# Side-chain replacements in a nanobody directed at a Nostoc DUF6888 protein

The target was the DUF6888 domain-containing protein from Nostoc.

Target sequence: MQPLSIVCCLKKCDRNSHTIKYEVKLEPTPEQLRSFYRMSVRMSNLLRPINLVRMDERTKRIVMLVGDTIEIEIYPNGEVVTK

Starting nanobody, numbered sequentially along the chain: QVQLVESGGGMVQPGGSLRLSCAASGFLLFIFDMSWVRRAPGKGPEWVSYIGAGGGNTLYADSVKGRFTISRDNAKNTLYLQMNSLKPEDTALYYCAREKLSDPDGYYWGQGTQVTVSS

Folding the sequences together gives this model.
């Protein structure tokens, strides 16, 4: 559709739109970061592999998959639950 | 949701024994540091015992060392406190507590279970 506008506007227009959306949706809260760090250290101390870490964009929860069976969710308020 | 339910309290004579239970839901007990805390009449909370994630490290307050044993059963997702050689000074409302990883001073608590040691 717009090869030149993609290249020309990507440096400014696309960057602004992309940056705003990306930062809002992917920024974990301070509480989430504290819980994530401490849980990660704990899984490492228990010799459990952390196989996946992602942010669920819809719910804003950090999801950690540990070993084959443990699913850990960290809510925006830092609350940690397991599934 | 995180929930903790204590049970197993009661009245017992000095020298007796009780085993307290703490049933956990909403999380795997095994991956969190857990503690027992008690509150005696007219006093503030007193830490009693601790068990580290994975069941490795246990710690006890000096006043209960050698008499109390903290443990857990991963299959039942339940924390225990075995209390032997009970003394009147052990009379208190006993709570199990799970750390809040987001706040090192924060804990989830149950409603507690009453232990009364009287002659």
């Amino acid at each position: 559709m717009q090869p030149l506008s993609i290249v020309c506007c990507l440096k400014k227009c696309d960057r602004n739109s992309h940056t705003i959306k990306y930062e809002v949706k992917l920024e974990p809260t301070p509480e989430q970061l504290r819980s994530f760090y401490r849980m990660s250290v704990r899984m490492s101390n228990l010799l459990r592999p952390i196989n996946l870490v992602r942010m669920d964009e819809r719910t804003k929860r950090i999801v950690m998959l540990v070993g084959d069976t443990i699913e850990i969710e960290i809510y925006p308020n830092g609350e940690v639950v397991t599934k | 949701q995180v929930q903790l339910v204590e049970s197993g309290g009661g009245m017992v004579q000095p020298g007796g024994s009780l085993r307290l239970s703490c049933a956990a839901s909403g999380f795997l007990l095994f991956i969190f540091d857990m503690s027992w805390v008690r509150r005696a009449p007219g006093k503030g909370p007193e830490w009693v015992s601790y068990i580290g994630a994975g069941g490795g490290n246990t710690l006890y307050a000096d006043s209960v060392k050698g008499r109390f044993t903290i443990s857990r059963d991963n299959a039942k997702n339940t924390l225990y406190l075995q209390m032997n050689s009970l003394k009147p000074e052990d009379t208190a409302l006993y709570y199990c507590a799970r750390e809040k990883l987001s706040d090192p001073d924060g804990y989830y608590w149950g409603q507690g279970t009453q232990v009364t040691v009287s002659s």

All structures and binding changes were computed predictions, not measurements.

## CDR3 and position 32 of CDR1

In round 1, p.Lys100Trp was expected to leave binding about as it was. The binder's lysine had only grazed target Arg38, and tryptophan made similarly marginal contact with target Ser35, Asn77 and Gly78, while some packing elsewhere was lost. The starting nanobody remained the template, the best design so far and the basis for the next comparison.

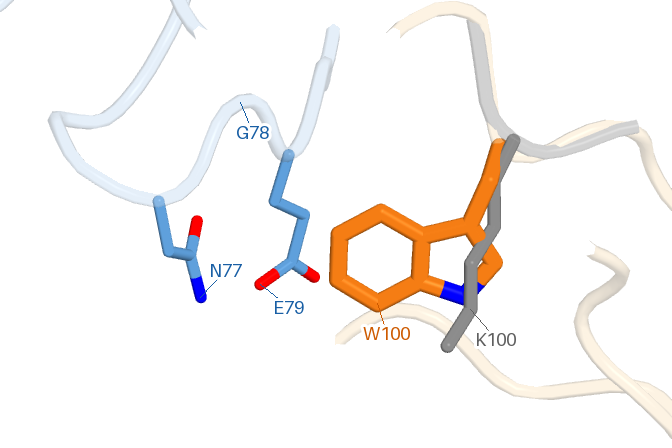
p.Lys100Trp, with the old side chain in gray, the new one in orange, and target Asn77, Gly78 and Glu79 in blue. In every panel, a dashed line is a polar contact in that particular model; the text counts only contacts that most of the models share.

In round 2, the predicted effect of p.Phe32Trp/p.Leu101Lys on binding was strongly negative. Binder Phe32 and Leu101 had both rested against target Met39 and Val80, with Leu101 also meeting target Ser35 and Arg38. The variant could not be placed reliably on the target. A bulkier ring or a positive charge near target arginines might have been responsible, but the two were not separated.

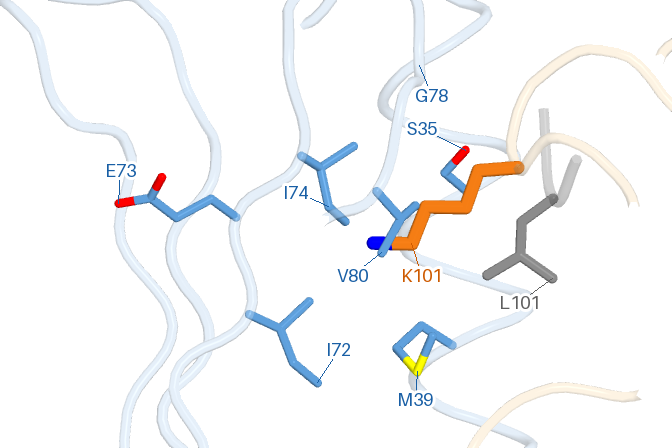
p.Leu101Lys overlaid on the template's pose, with target Ser35, Met39 and Val80 among the residues drawn.

In round 3, p.Tyr108Phe yielded a binder predicted to grip about as firmly as the template, which was retained. Without its hydroxyl, the ring went from glancing contact to packing against target Glu79, with no evident benefit.

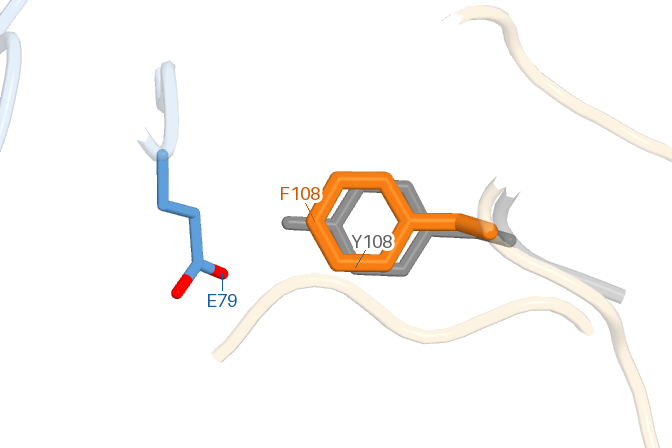
p.Tyr108Phe beside target Glu79.

For p.Phe32Tyr in round 4, the prediction was greatly weakened binding, and no dependable binding mode emerged. Tyrosine adds only a hydroxyl, which suggested that the nonpolar site at target Met39 and Val80 tolerated extra length or polarity poorly.

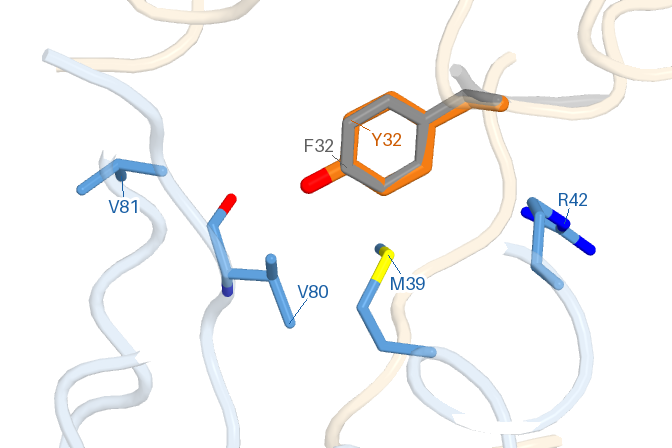
p.Phe32Tyr overlaid on the template's pose, with target Met39, Arg42, Val80 and Val81.

In round 5, p.Leu101Glu was expected to improve binding greatly, and the variant became the template. Glutamate preserved leucine's packing against target Ser35, Arg38, Met39 and Val80 and its backbone hydrogen bond to target Arg38. It added a salt bridge with target Arg42 and a backbone hydrogen bond to target Arg34. Its methylene groups probably satisfied the nonpolar surface while its carboxylate complemented the arginine-rich helix.

Elsewhere, binder Phe32 gained contact with target Thr82, and the binder's Lys100 backbone bonded to target Arg38. Losses included the salt bridge between binder Asp33 and target Arg42.

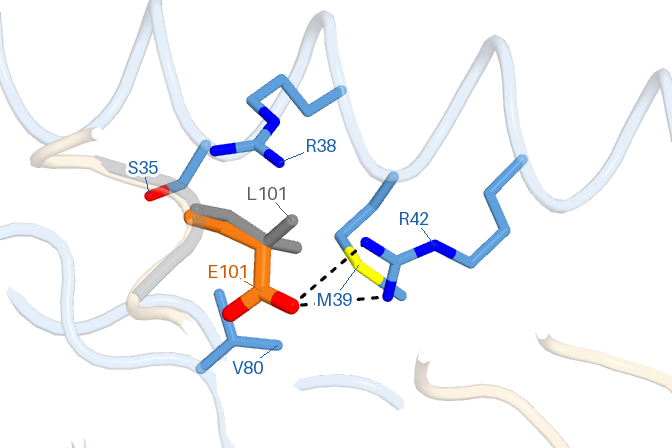
p.Leu101Glu among target Ser35, Arg38, Met39, Arg42 and Val80.

In round 6, the computed effect of p.Glu101Phe on binding was strongly negative. The ring covered the same surface but could only lie against target Arg42, without pairing with its charge. Binder Asp33 and Glu99 formed salt bridges with that arginine instead, apparently without making up for the loss.

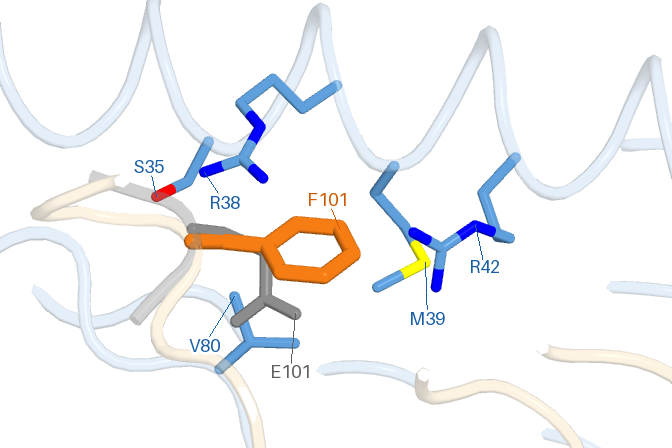
p.Glu101Phe among target Ser35, Arg38, Met39, Arg42 and Val80.

In round 7, p.Phe32Asp yielded a binder predicted to hold the target far less firmly, with no reliable placement. Phenylalanine had contacted target Met39, Val80 and Thr82. A short carboxylate would presumably fill this site poorly and be costly to remove from water.

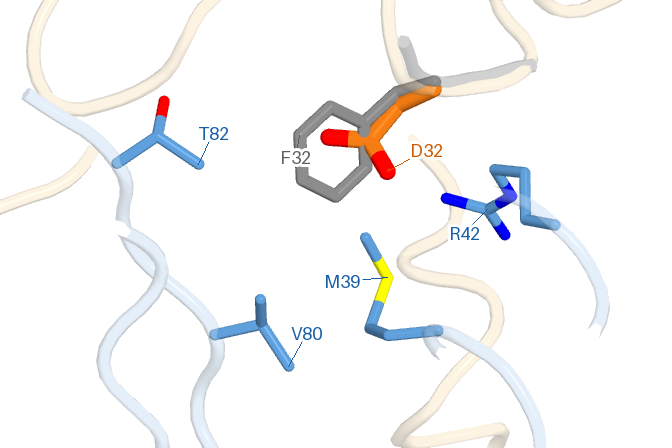
p.Phe32Asp overlaid on the template's pose, with target Met39, Arg42, Val80 and Thr82.

## Neighbouring positions in CDR1 and CDR3

For p.Ile31Leu/p.Ser102Ala in round 8, the prediction was improved binding, and both replacements entered the template. Binder Leu31 kept the backbone hydrogen bond to target Arg42 and the packing against target Met43 and Ile70, but not against target Leu46. Binder Ala102 kept all of serine's contacts, including backbone hydrogen bonds to target Arg34 and Ser35, so the hydroxyl appeared dispensable. Binder Glu101 lost its bond to target Arg34. These contacts did not explain the gain, and neither replacement could be credited alone.

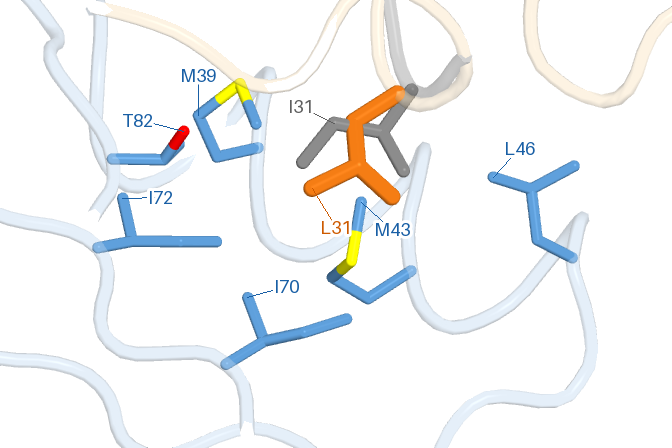
p.Ile31Leu with target Met39, Met43, Leu46, Ile70, Ile72 and Thr82.

In round 9, p.Lys100Arg was expected to weaken binding greatly. Arginine formed a salt bridge with target Glu79, but the backbone hydrogen bond to target Arg38 disappeared, as did packing between binder Leu28 and target Thr82. Reaching the new partner may have pulled the loop out of a better position.

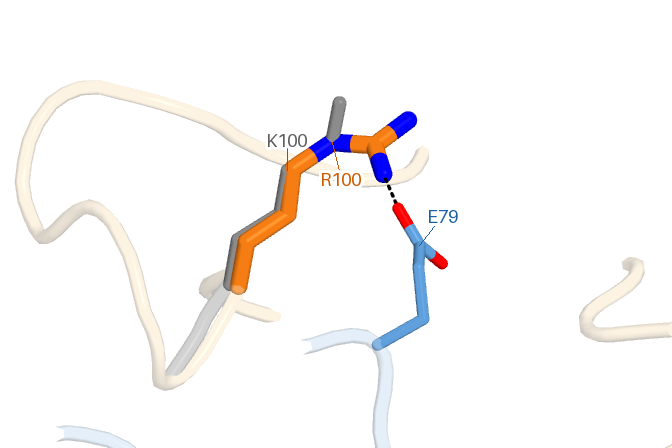
p.Lys100Arg beside target Glu79.

## Along the target's C-terminal strand

In round 10, the modelled effect of p.Gly26Ser/p.Arg98Thr on binding was strongly negative, and the variant's placement was uncertain. Binder Gly26 had shared a backbone-to-backbone hydrogen bond with target Thr82, and binder Arg98 had bonded to the backbone of target Val80. Threonine was probably too short to do the same, although the loss of glycine's flexibility could also have mattered.

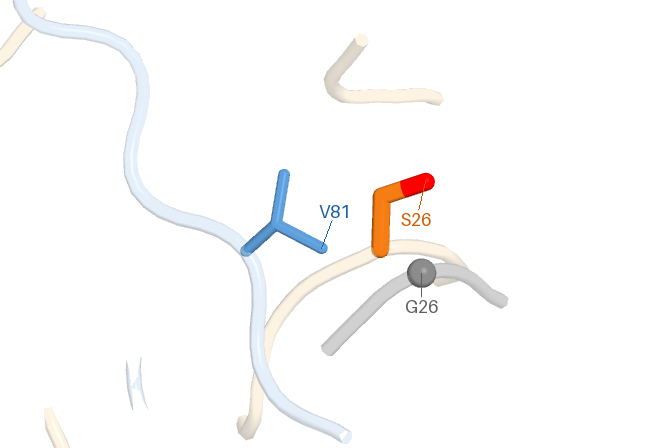
p.Gly26Ser beside target Val81.

In round 11, p.Gly26Lys/p.Lys100Asn yielded a binder predicted to grip far less firmly than the template. Binder Lys26 kept the backbone bond with target Thr82 and added packing against target Val81. However, binder positions 100 and 101 both lost their backbone hydrogen bonds to target Arg38. This echoed round 9, though neither replacement was isolated.

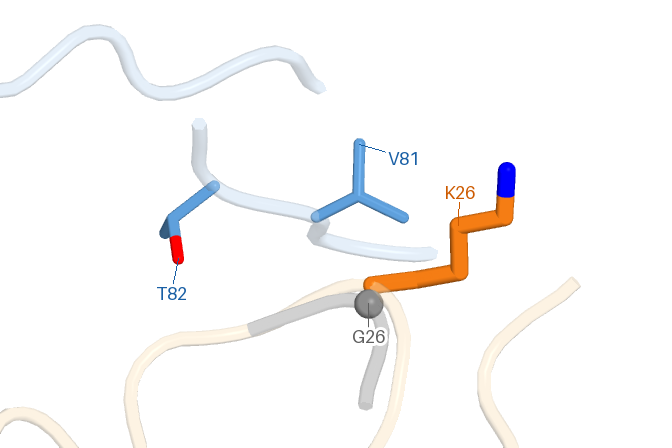
p.Gly26Lys beside target Val81 and Thr82.

## The rim and centre of the interface

For p.Gly54Asp/p.Glu101Phe in round 12, the prediction was much weaker binding. In CDR2, glycine had only brushed target Leu46, whereas aspartate formed a salt bridge with target Arg48. Binder Phe101 again lacked the bridge to target Arg42, and the new ion pair apparently could not offset a replacement that had been damaging on its own.

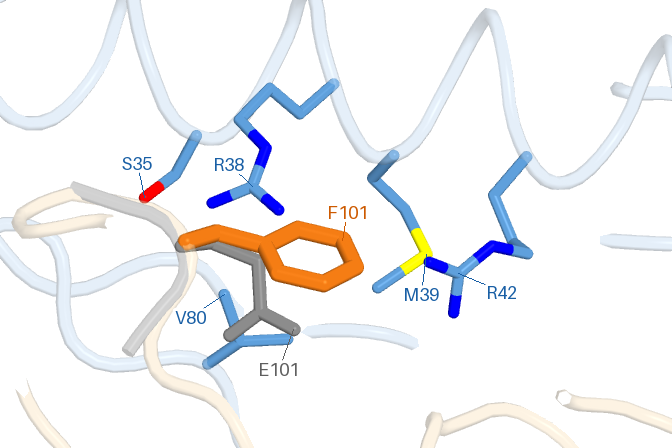
p.Glu101Phe in round 12, with target Ser35, Arg38, Met39, Arg42 and Val80.

In round 13, p.Asp103Tyr was expected to weaken binding. Aspartate had made no steady contact, whereas tyrosine lay against target Glu31 and bonded to the backbone of target Asn77. Binder Leu28 lost its packing against target Thr82, but the contacts gave no clear explanation. Removing a negative charge near a basic helix may have contributed.

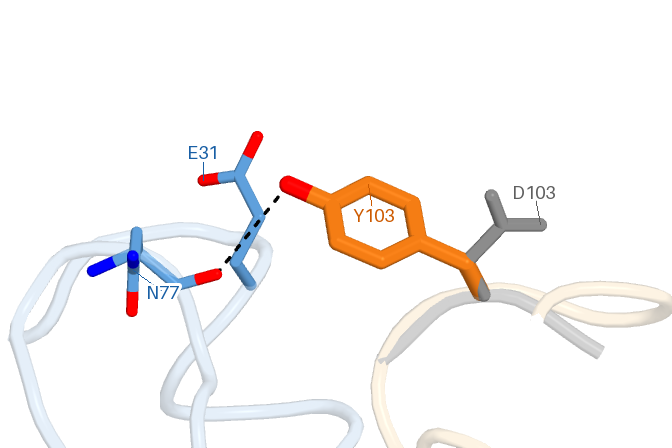
p.Asp103Tyr with target Glu31 and Asn77.

In round 14, the predicted effect of p.Leu28Ser/p.Glu101Phe on binding was strongly negative. Serine added a hydrogen bond to target Thr82 but gave up leucine's packing against target Ile70 and Thr82, and binder Leu31 and Phe32 also lost contacts there. Because position 101 lost its salt bridge at the same time, any separate cost of serine remained unknown.

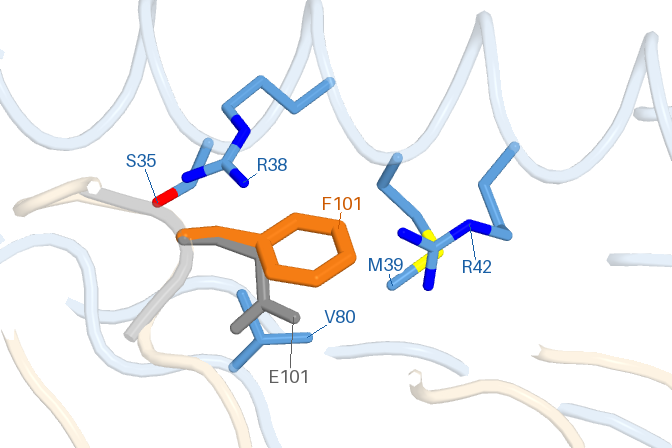
p.Glu101Phe in round 14, with target Ser35, Arg38, Met39, Arg42 and Val80.

## CDR1 and CDR2

In round 15, p.Gly26Leu/p.Phe32Val yielded a binder with a far weaker predicted grip and no well-defined position on the target. Valine probably could not span target Met39, Val80 and Thr82 as the ring had, and leucine may have disturbed the backbone pairing with target Thr82. Their contributions could not be distinguished.

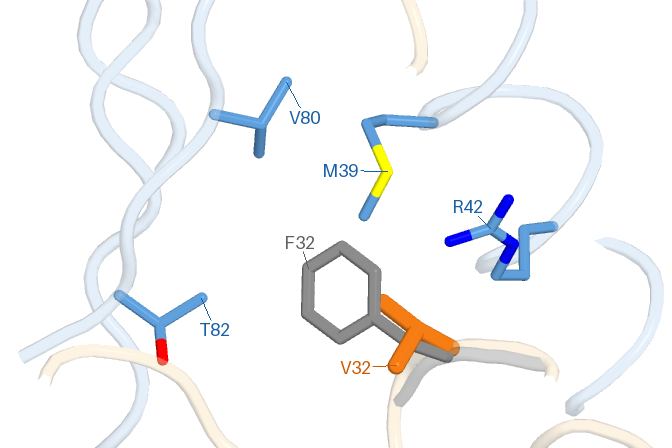
p.Phe32Val overlaid on the template's pose, with target Met39, Arg42, Val80 and Thr82.

For p.Thr58Ile in round 16, the prediction was essentially unchanged binding, and the template was kept. Neither side chain made steady contact with the target, although binder Glu101 regained its backbone hydrogen bond to target Arg34.

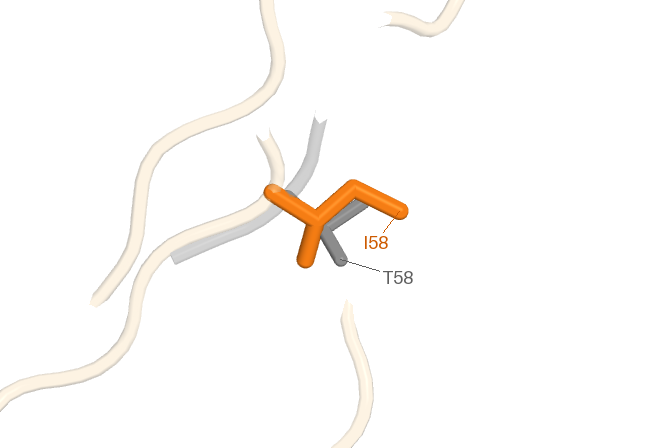
p.Thr58Ile, with no target residue close enough to be drawn.

## The interface as a whole

The best design carried p.Ile31Leu/p.Leu101Glu/p.Ser102Ala. It was predicted to bind far better than the starting nanobody, through a confidently modelled interface.

Final sequence: QVQLVESGGGMVQPGGSLRLSCAASGFLLFLFDMSWVRRAPGKGPEWVSYIGAGGGNTLYADSVKGRFTISRDNAKNTLYLQMNSLKPEDTALYYCAREKEADPDGYYWGQGTQVTVSS

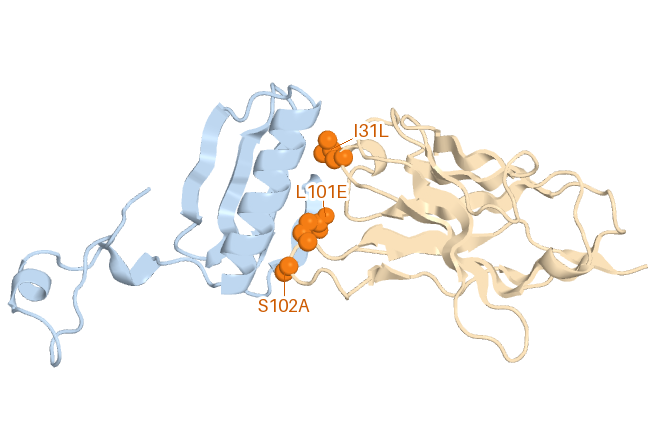
The final complex, with the target in pale blue, the binder in pale orange and side chains that differ from the start as orange spheres.

The predictions favored a binder that combined nonpolar packing with negative charge facing the target's arginines. The clearest preference was for glutamate at binder position 101, which covered target Met39 and Val80 while pairing with target Arg42. Binder Glu99 paired with target Arg38. At binder position 32 they favored phenylalanine: tyrosine and aspartate each fared far worse, as did double replacements containing tryptophan or valine.

Around this centre, the favored binder had leucines at positions 28 and 31 against target Ile70, a small residue at 102, and Gly26 and Arg98 bonded to the target's strand backbone, although these positions were never varied singly. The predictions argued against purely nonpolar side chains at binder position 101 and against disturbing the CDR3 backbone bonds to target Arg38. They gave no support to adding bulk or salt bridges at the rim at the expense of these central contacts.